Refining a Minibinder Against a MarR-Family Regulator

The starting design was a helical minibinder of 81 residues with no reliably defined position on its target, a MarR-family DNA-binding transcriptional regulator from Actinomycetes. All structures and binding outcomes described here were predicted by computation, not observed in experiments.

Target sequence: MSTGRGELEAAAFAEIPQFVSATTLFQNAVADQLGVPVNDLHCLNLVSSGQAVTPTQLAECMGMTTGAVTKMLDRMQEQRLIRREHDPGDRRRVIISQLPDRLAELAELYRPMAAFLQERLAACTVDQLRFIADFAGTARDVALDQAALLRRNGKAHATRRAAAEKRERM

Starting binder: MSREERERELMEMIREAAGFGPFATPEEVRARMELLREEYEEFEREFGPPSPELRALYEWFERFARELAELLEEFARRRGQ

In silico complex, binder last:
């Protein structure tokens, strides 16, 4: 009666990438409904989770130049997705925050997914909830770290290739 | 914990509490409002009046969260749920 581990591991490896792909497609649809690029939703998620709260942190997390982040934030502010304010506790720090009306609109688009998740989590044991939270949090952190590593390695390869091409011409 | 450390900690708690994702519900928003209100009142009991900076941040959070909860509730009424 020990079917279980190898088959369950295989099922998880099959289902997790499909889940990630499906949620990506859903986020694209949400962005379309809001009339914004999907990167704006990624920015909102990073800001709301505290993963990135400054333009420099956003640039690092999203693999963008600081100039591109500035343009994105300017557009998002014009569209009322965010606002920037001085931190009352440190006037040199700028806080990026969501506007309540736009956040409420976004939440309404996510409502069916939120309802599904809420119902499934209500049926979970404490141990299952702990596992889900731990796994999702760890997976998020690993994904962000690995994306950053890929971008740094890509920059290093591009620099080496450009230098090699310059030497070859000389 | 010193007054300065506790104040810094509470200000960071307030900033984090304002980070709502797309799954926000009125119940979650109001729960965070109650938690922060209790922490703020506990600070006052232990250390006396908060700094102008802490007060401003807390009042900003209260306005933000109240408006969000009301908008979420309004959308729910429009759905008939």
């Amino acid at each position: 009666m020990s079917t279980g581990r190898g088959e369950l591991e295989a099922a998880a490896f099959a289902e997790i990438p499909q889940f990630v792909s499906a949620t990506t497609l859903f986020q694209n649809a949400v962005a379309d409904q809001l009339g914004v690029p999907v990167n704006d939703l990624h920015c909102l998620n990073l800001v709301s989770s505290g993963q990135a709260v400054t333009p420099t942190q956003l640039a690092e997390c999203m693999g963008m130049t600081t100039g591109a982040v500035t343009k994105m934030l300017d557009r998002m502010q014009e569209q009322r997705l965010i606002r920037r304010e001085h931190d009352p506790g440190d006037r040199r720090r700028v806080i990026i925050s969501q506007l309540p009306d736009r956040l409420a609109e976004l939440a309404e688009l996510y409502r069916p997914m939120a309802a599904f998740l809420q119902e499934r989590l209500a049926a979970c044991t404490v141990d299952q909830l702990r596992f889900i939270a731990d796994f999702a949090g760890t997976a998020r952190d690993v994904a962000l770290d690995q994306a950053a590593l890929l971008r740094r390695n890509g920059k290093a390869h591009a620099t080496r290739r450009a230098a090699a091409e310059k030497r070859e011409r000389m | 914990m010193s007054r300065e450390e506790r104040e810094r900690e509470l200000m960071e708690m307030i900033r984090e509490a304002a980070g709502f994702g797309p799954f926000a519900t009125p119940e979650e928003v109001r729960a965070r409002m109650e938690l922060l209100r209790e922490e703020y009142e506990e600070f006052e009991r232990e250390f006396g009046p908060p700094s102008p900076e802490l007060r401003a941040l807390y009042e900003w959070f209260e306005r933000f969260a109240r408006e969000l909860a009301e908008l979420l509730e309004e959308f729910a009424r429009r759905r008939g749920q």

Each design was made from the best one so far, called the template, and compared with it. Changes always refer to binder residues.

Design 1. Arg15Trp + Pro22Phe placed aromatic rings in helix 1 and a loop, at positions with no assignable partners. Basically, the pair pushed predicted binding downward. The binder still had no settled position, so contacts could not explain the loss.

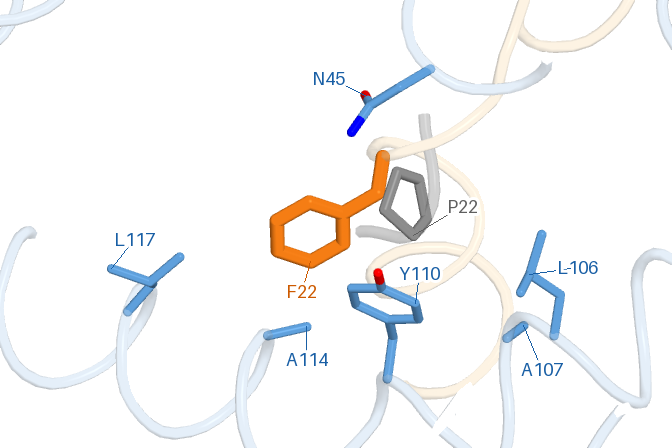
Pro22Phe, with the old side chain gray, the new one orange and target residues, including Asn45, Leu106 and Tyr110, blue. Only one of the repeated predictions is pictured each time, with dashes for its possible hydrogen bonds; the text counts only contacts that most of the models share.

Design 2. Phe23Ala cut a loop aromatic, whose contacts were likewise unknown, down to a methyl group. In its presence, modelled binding appeared diminished. Placement stayed uncertain, leaving the loss of hydrophobic surface as only a possible cause.

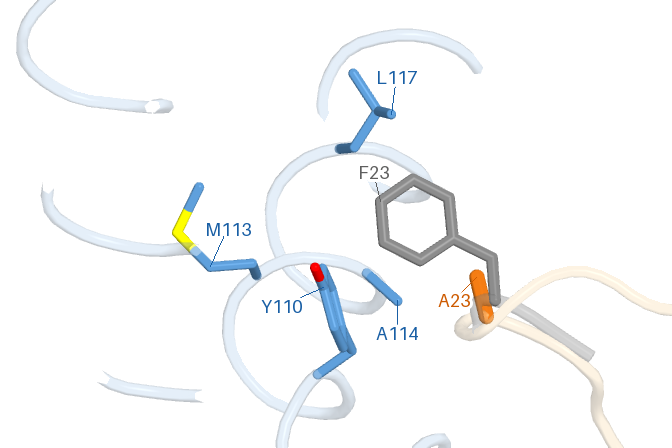
Phe23Ala with target residues Tyr110, Met113, Ala114 and Leu117.

Design 3. Phe20Leu exchanged another loop aromatic without established partners for a branched aliphatic side chain. In summary, it was a predicted setback. No dependable interface emerged to show why.

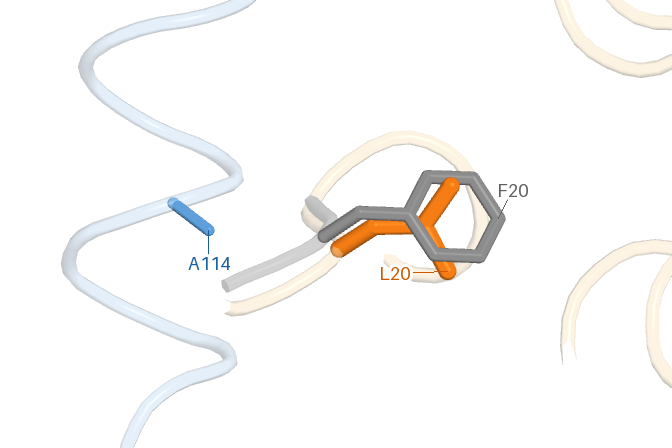
Phe20Leu with target Ala114, the old binder superimposed on the new pose.

Design 4. Trp60Asp put a small acid in helix 3 in place of a large ring whose contacts were undefined. Per the model, it probably lowered affinity. The arrangement of the complex remained unresolved, and the starting design stayed the template.

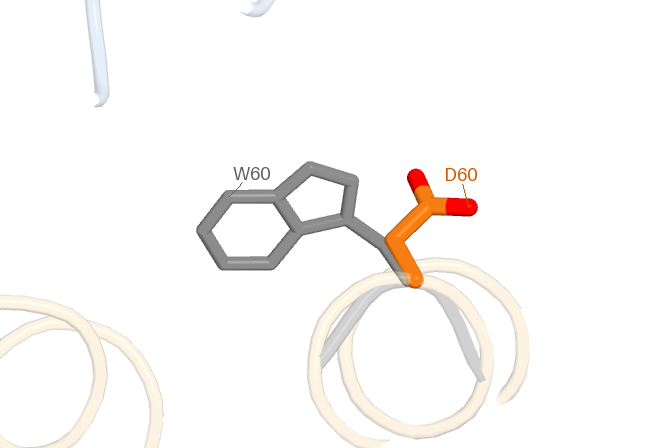
Trp60Asp, the old binder superimposed on the new pose, with no target residue near enough to draw.

Design 5. Gly19Arg gave a long, charged side chain to a loop position with no known contacts. Where this change was made, predicted affinity climbed sharply. The binder now took a defined position, with Arg19 against target Ser48 and Gly50, where a helix gives way to a loop. The added packing, perhaps with reduced loop flexibility, may have anchored it. This design became the template.

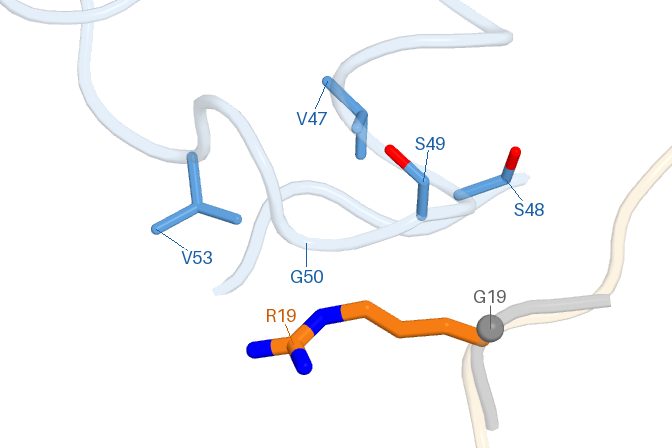
Gly19Arg with target residues Val47, Ser48, Ser49, Gly50 and Val53.

Design 6. Arg19Gly + Glu67Gly removed the side chain lying against target Ser48 and Gly50, along with one in helix 3 that touched target Pro100. The pair pushed computed binding steeply downward. The defined placement vanished. Given design 5, losing Arg19 was probably sufficient, so the cost of Glu67Gly could not be judged.

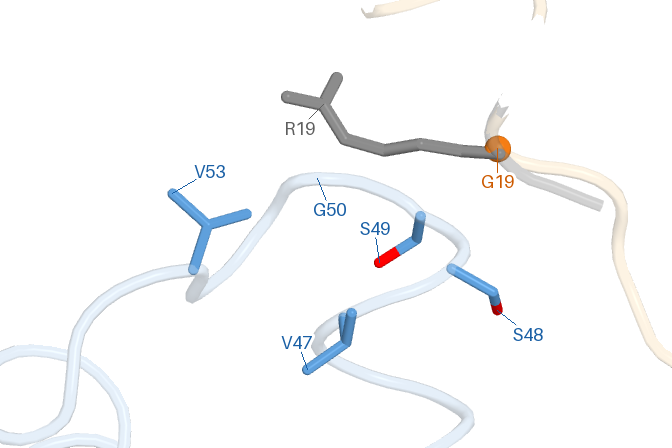
Arg19Gly overlaid on the template's pose, with target residues including Ser48 and Gly50.

Design 7. Phe23Arg + Leu72Met altered a loop residue that rested on target Tyr110, Ala114 and Leu117 and a helix 3 residue that met target Ala104. With both present, predicted binding appeared greatly diminished. The binder could no longer be placed reliably. A charge on that hydrophobic helical surface was a plausible cause, although neither change was tested alone.

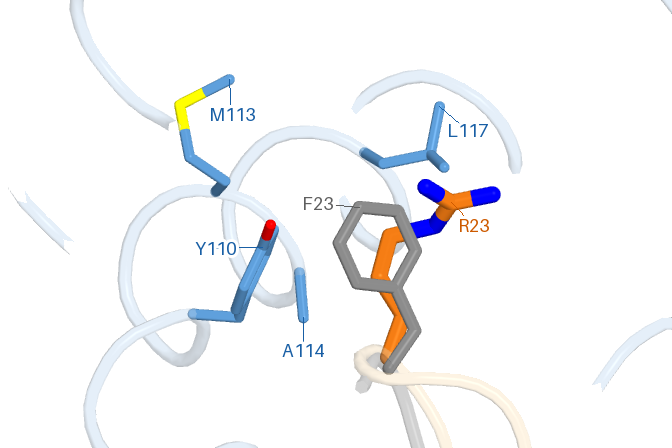
Phe23Arg overlaid on the template's pose, with target Tyr110, Met113, Ala114 and Leu117.

Design 8. Arg15Leu + Arg19Tyr replaced two arginines. Arg15 had formed a salt bridge with target Asp87 while lying against the like-charged target Arg93, and Arg19 had touched target Ser48 and Gly50. The computed result was a setback. Leu15 only grazed target Asp87 and Ile95, while Tyr19 met target Val47, Ser48 and Val53 and hydrogen-bonded to the target's Ile96 backbone. Binder Phe64 gained contact with target Gln98, but binder Trp60 lost target Pro88 and Ile95. The lost salt bridge and packing may have outweighed the gains.

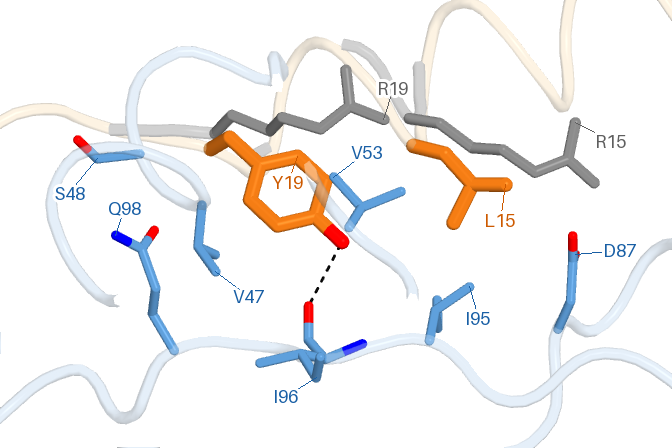
Arg15Leu + Arg19Tyr with target residues including Val47, Ser48, Asp87 and Ile96.

Design 9. Glu67Phe put an aromatic ring where a helix 3 glutamate had leaned on target Pro100. According to the model, it probably lowered affinity severely. No trustworthy placement remained. Rings often stack well on proline, so the earlier contact did not explain this result; the position may have needed charge or less bulk.

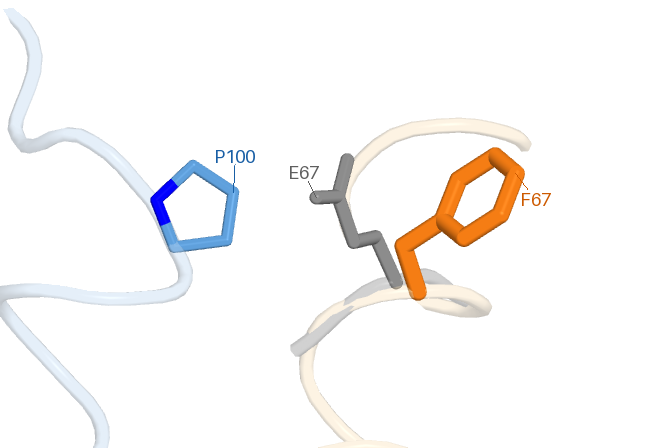
Glu67Phe overlaid on the template's pose, with target Pro100.

Design 10. Phe64Met + Leu68Ile changed the face of helix 3, where Phe64 had touched target Pro100 and Leu68 had touched target Leu103 and Ala104. Where both changes were made, modelled affinity slipped. Met64 found no lasting partner, and Ile68 lay against target Pro100 and Leu103. Either the missing ring or isoleucine's β-branching, which suits helices less well, could have been responsible.

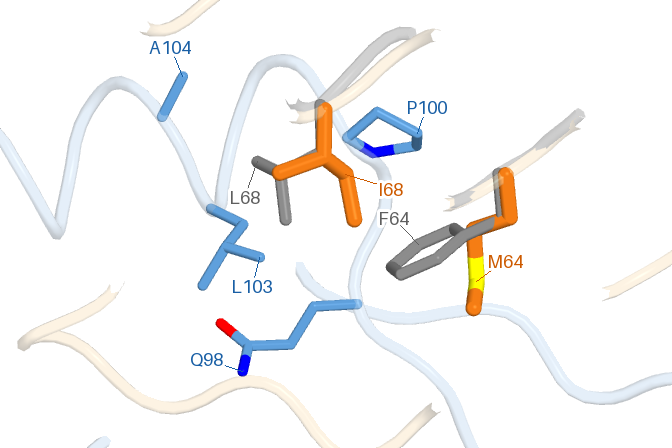
Phe64Met + Leu68Ile with target Gln98, Pro100, Leu103 and Ala104.

Design 11. Phe23Met + Trp60Tyr changed separate parts of the interface. Phe23 had covered target Tyr110, Ala114 and Leu117, while Trp60 had hydrogen-bonded to target Glu85 and touched target Pro88 and Ile95. Basically, the pair pushed predicted binding upward. Met23 kept the old partners and added target Met113, perhaps because a flexible chain followed that surface better. Tyr60 retained the hydrogen bond and the Pro88 contact, and packed against Glu85 rather than Ile95. Elsewhere, binder Phe64 reached target Gln98 and Leu103, while target Arg93 lost its salt bridge with binder Glu12 and its packing with binder Arg15. Neither change could be credited alone, and both entered the template.

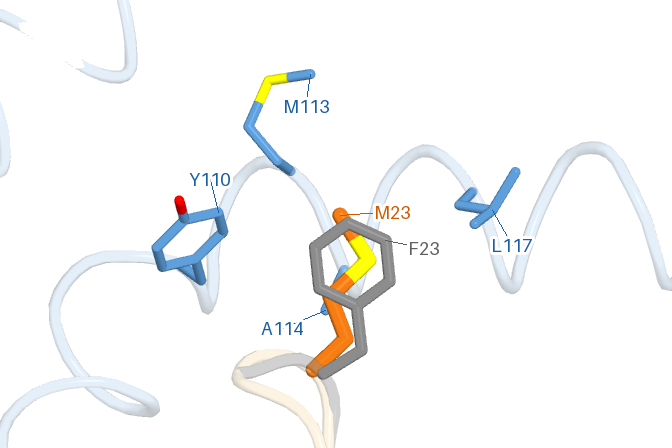
Phe23Met with target Tyr110, Met113, Ala114 and Leu117.

Design 12. Phe64Tyr + Ala69Leu added a hydroxyl to the ring lying on target Gln98, Pro100 and Leu103, and enlarged a helix 3 residue with no steady partner on the target. In their presence, computed binding appeared enhanced. Tyr64 hydrogen-bonded to the backbone of Gln98, a strand residue, and still packed against it and Pro100. Binder Glu12 and Arg15 regained their interactions with target Arg93, and binder Tyr60 touched target Ile95. Since Leu69 made no persistent contact, the hydrogen bond was the likelier explanation, though leucine might have helped within the binder. Both changes were carried forward.

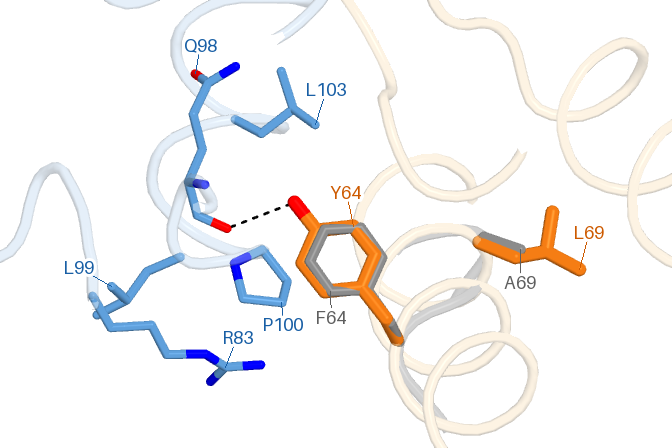
Phe64Tyr + Ala69Leu with target residues including Gln98, Pro100 and Leu103.

Design 13. Leu71His introduced a polar ring where a helix 3 leucine had met target Pro100 and Asp101. The prediction, in summary, was an improvement. His71 kept those partners and added target Ala104. The backbone of binder Phe20 gained a hydrogen bond to target Gln98, and binder Tyr60 shifted its packing from target Ile95 to Glu85. Histidine probably offered both reach and polarity at the acidic start of this target helix. This design became the template.

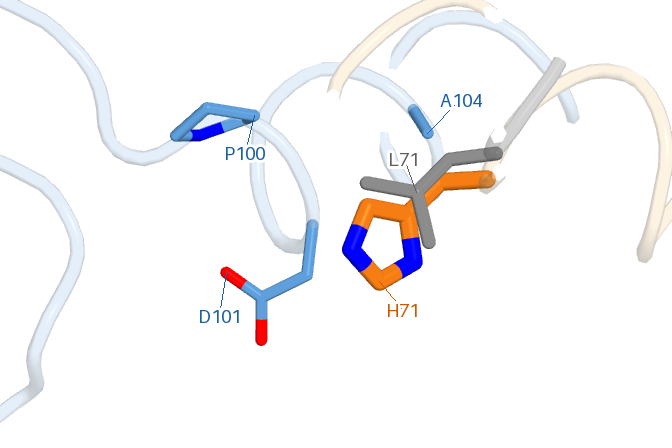
Leu71His with target Pro100, Asp101 and Ala104.

Design 14. Pro22Met replaced a rigid loop residue that sat against target Leu106 and Tyr110. Per the model, it probably did not alter affinity appreciably. Met22 held those contacts and reached target Asn45, but greater loop freedom may have offset the gain. The template kept proline.

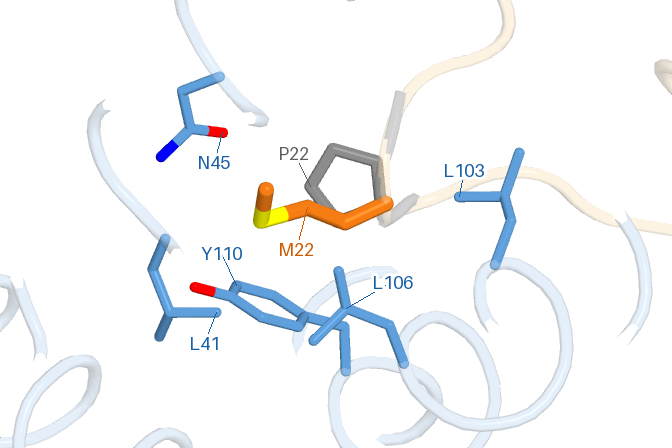
Pro22Met with target residues including Asn45, Leu106 and Tyr110.

Design 15. His71Val shortened the side chain that spanned target Pro100, Asp101 and Ala104. With this change, expected affinity fell. Val71 no longer reached Pro100, binder Phe20 lost its hydrogen bond to target Gln98, and binder Met23 lost target Tyr110. Binder Arg19 gained target Val53, and binder Tyr60 traded packing on target Glu85 for Ile95. Valine was probably too short to fill the site, letting the interface shift.

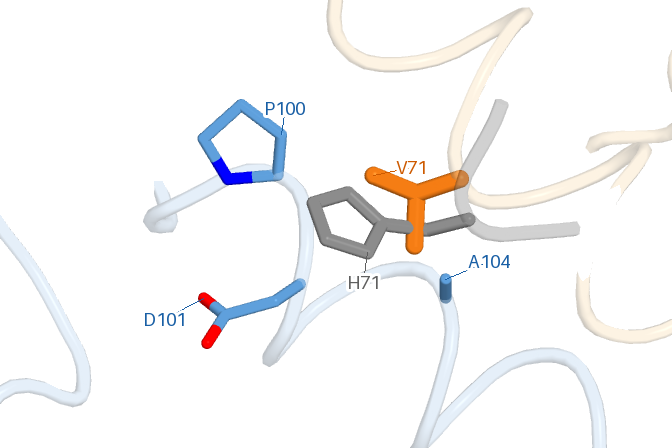
His71Val with target Pro100, Asp101 and Ala104.

The best overall was design 13, which carried Gly19Arg + Phe23Met + Trp60Tyr + Phe64Tyr + Ala69Leu + Leu71His. It had a confidently modelled interface and was predicted to bind far better than the starting design.

Final binder: MSREERERELMEMIREAARFGPMATPEEVRARMELLREEYEEFEREFGPPSPELRALYEYFERYARELLEHLEEFARRRGQ

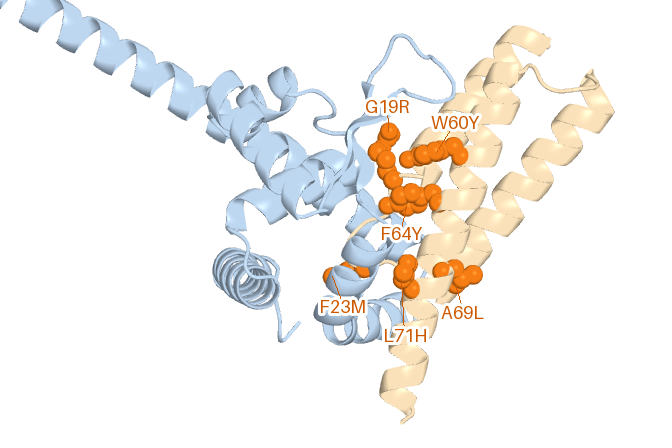
The final complex, with the target pale blue, the binder pale orange and side chains that differ from the start as orange spheres.

For this target, the predictions favored an interface carried mainly by the binder's loop and helix 3. In the loop, the clearest preference was arginine at 19, against target Ser48 and Gly50. Nonpolar residues suited the helical surface around target Tyr110: proline or methionine at 22, and methionine at 23. In helix 3, the predictions favored hydrogen-bonding tyrosines at 60 and 64, facing target Glu85 and the Gln98 backbone, although these, like Met23, were tested only in paired changes. They also favored histidine at 71, with Glu67 and Leu68 retained beside target Pro100, and the preferred designs kept helix 1's Arg15 paired with target Asp87. They argued against glycine at 19, phenylalanine at 67 and valine at 71 and, less directly, against placing a charge at 23 or removing the ring at 64.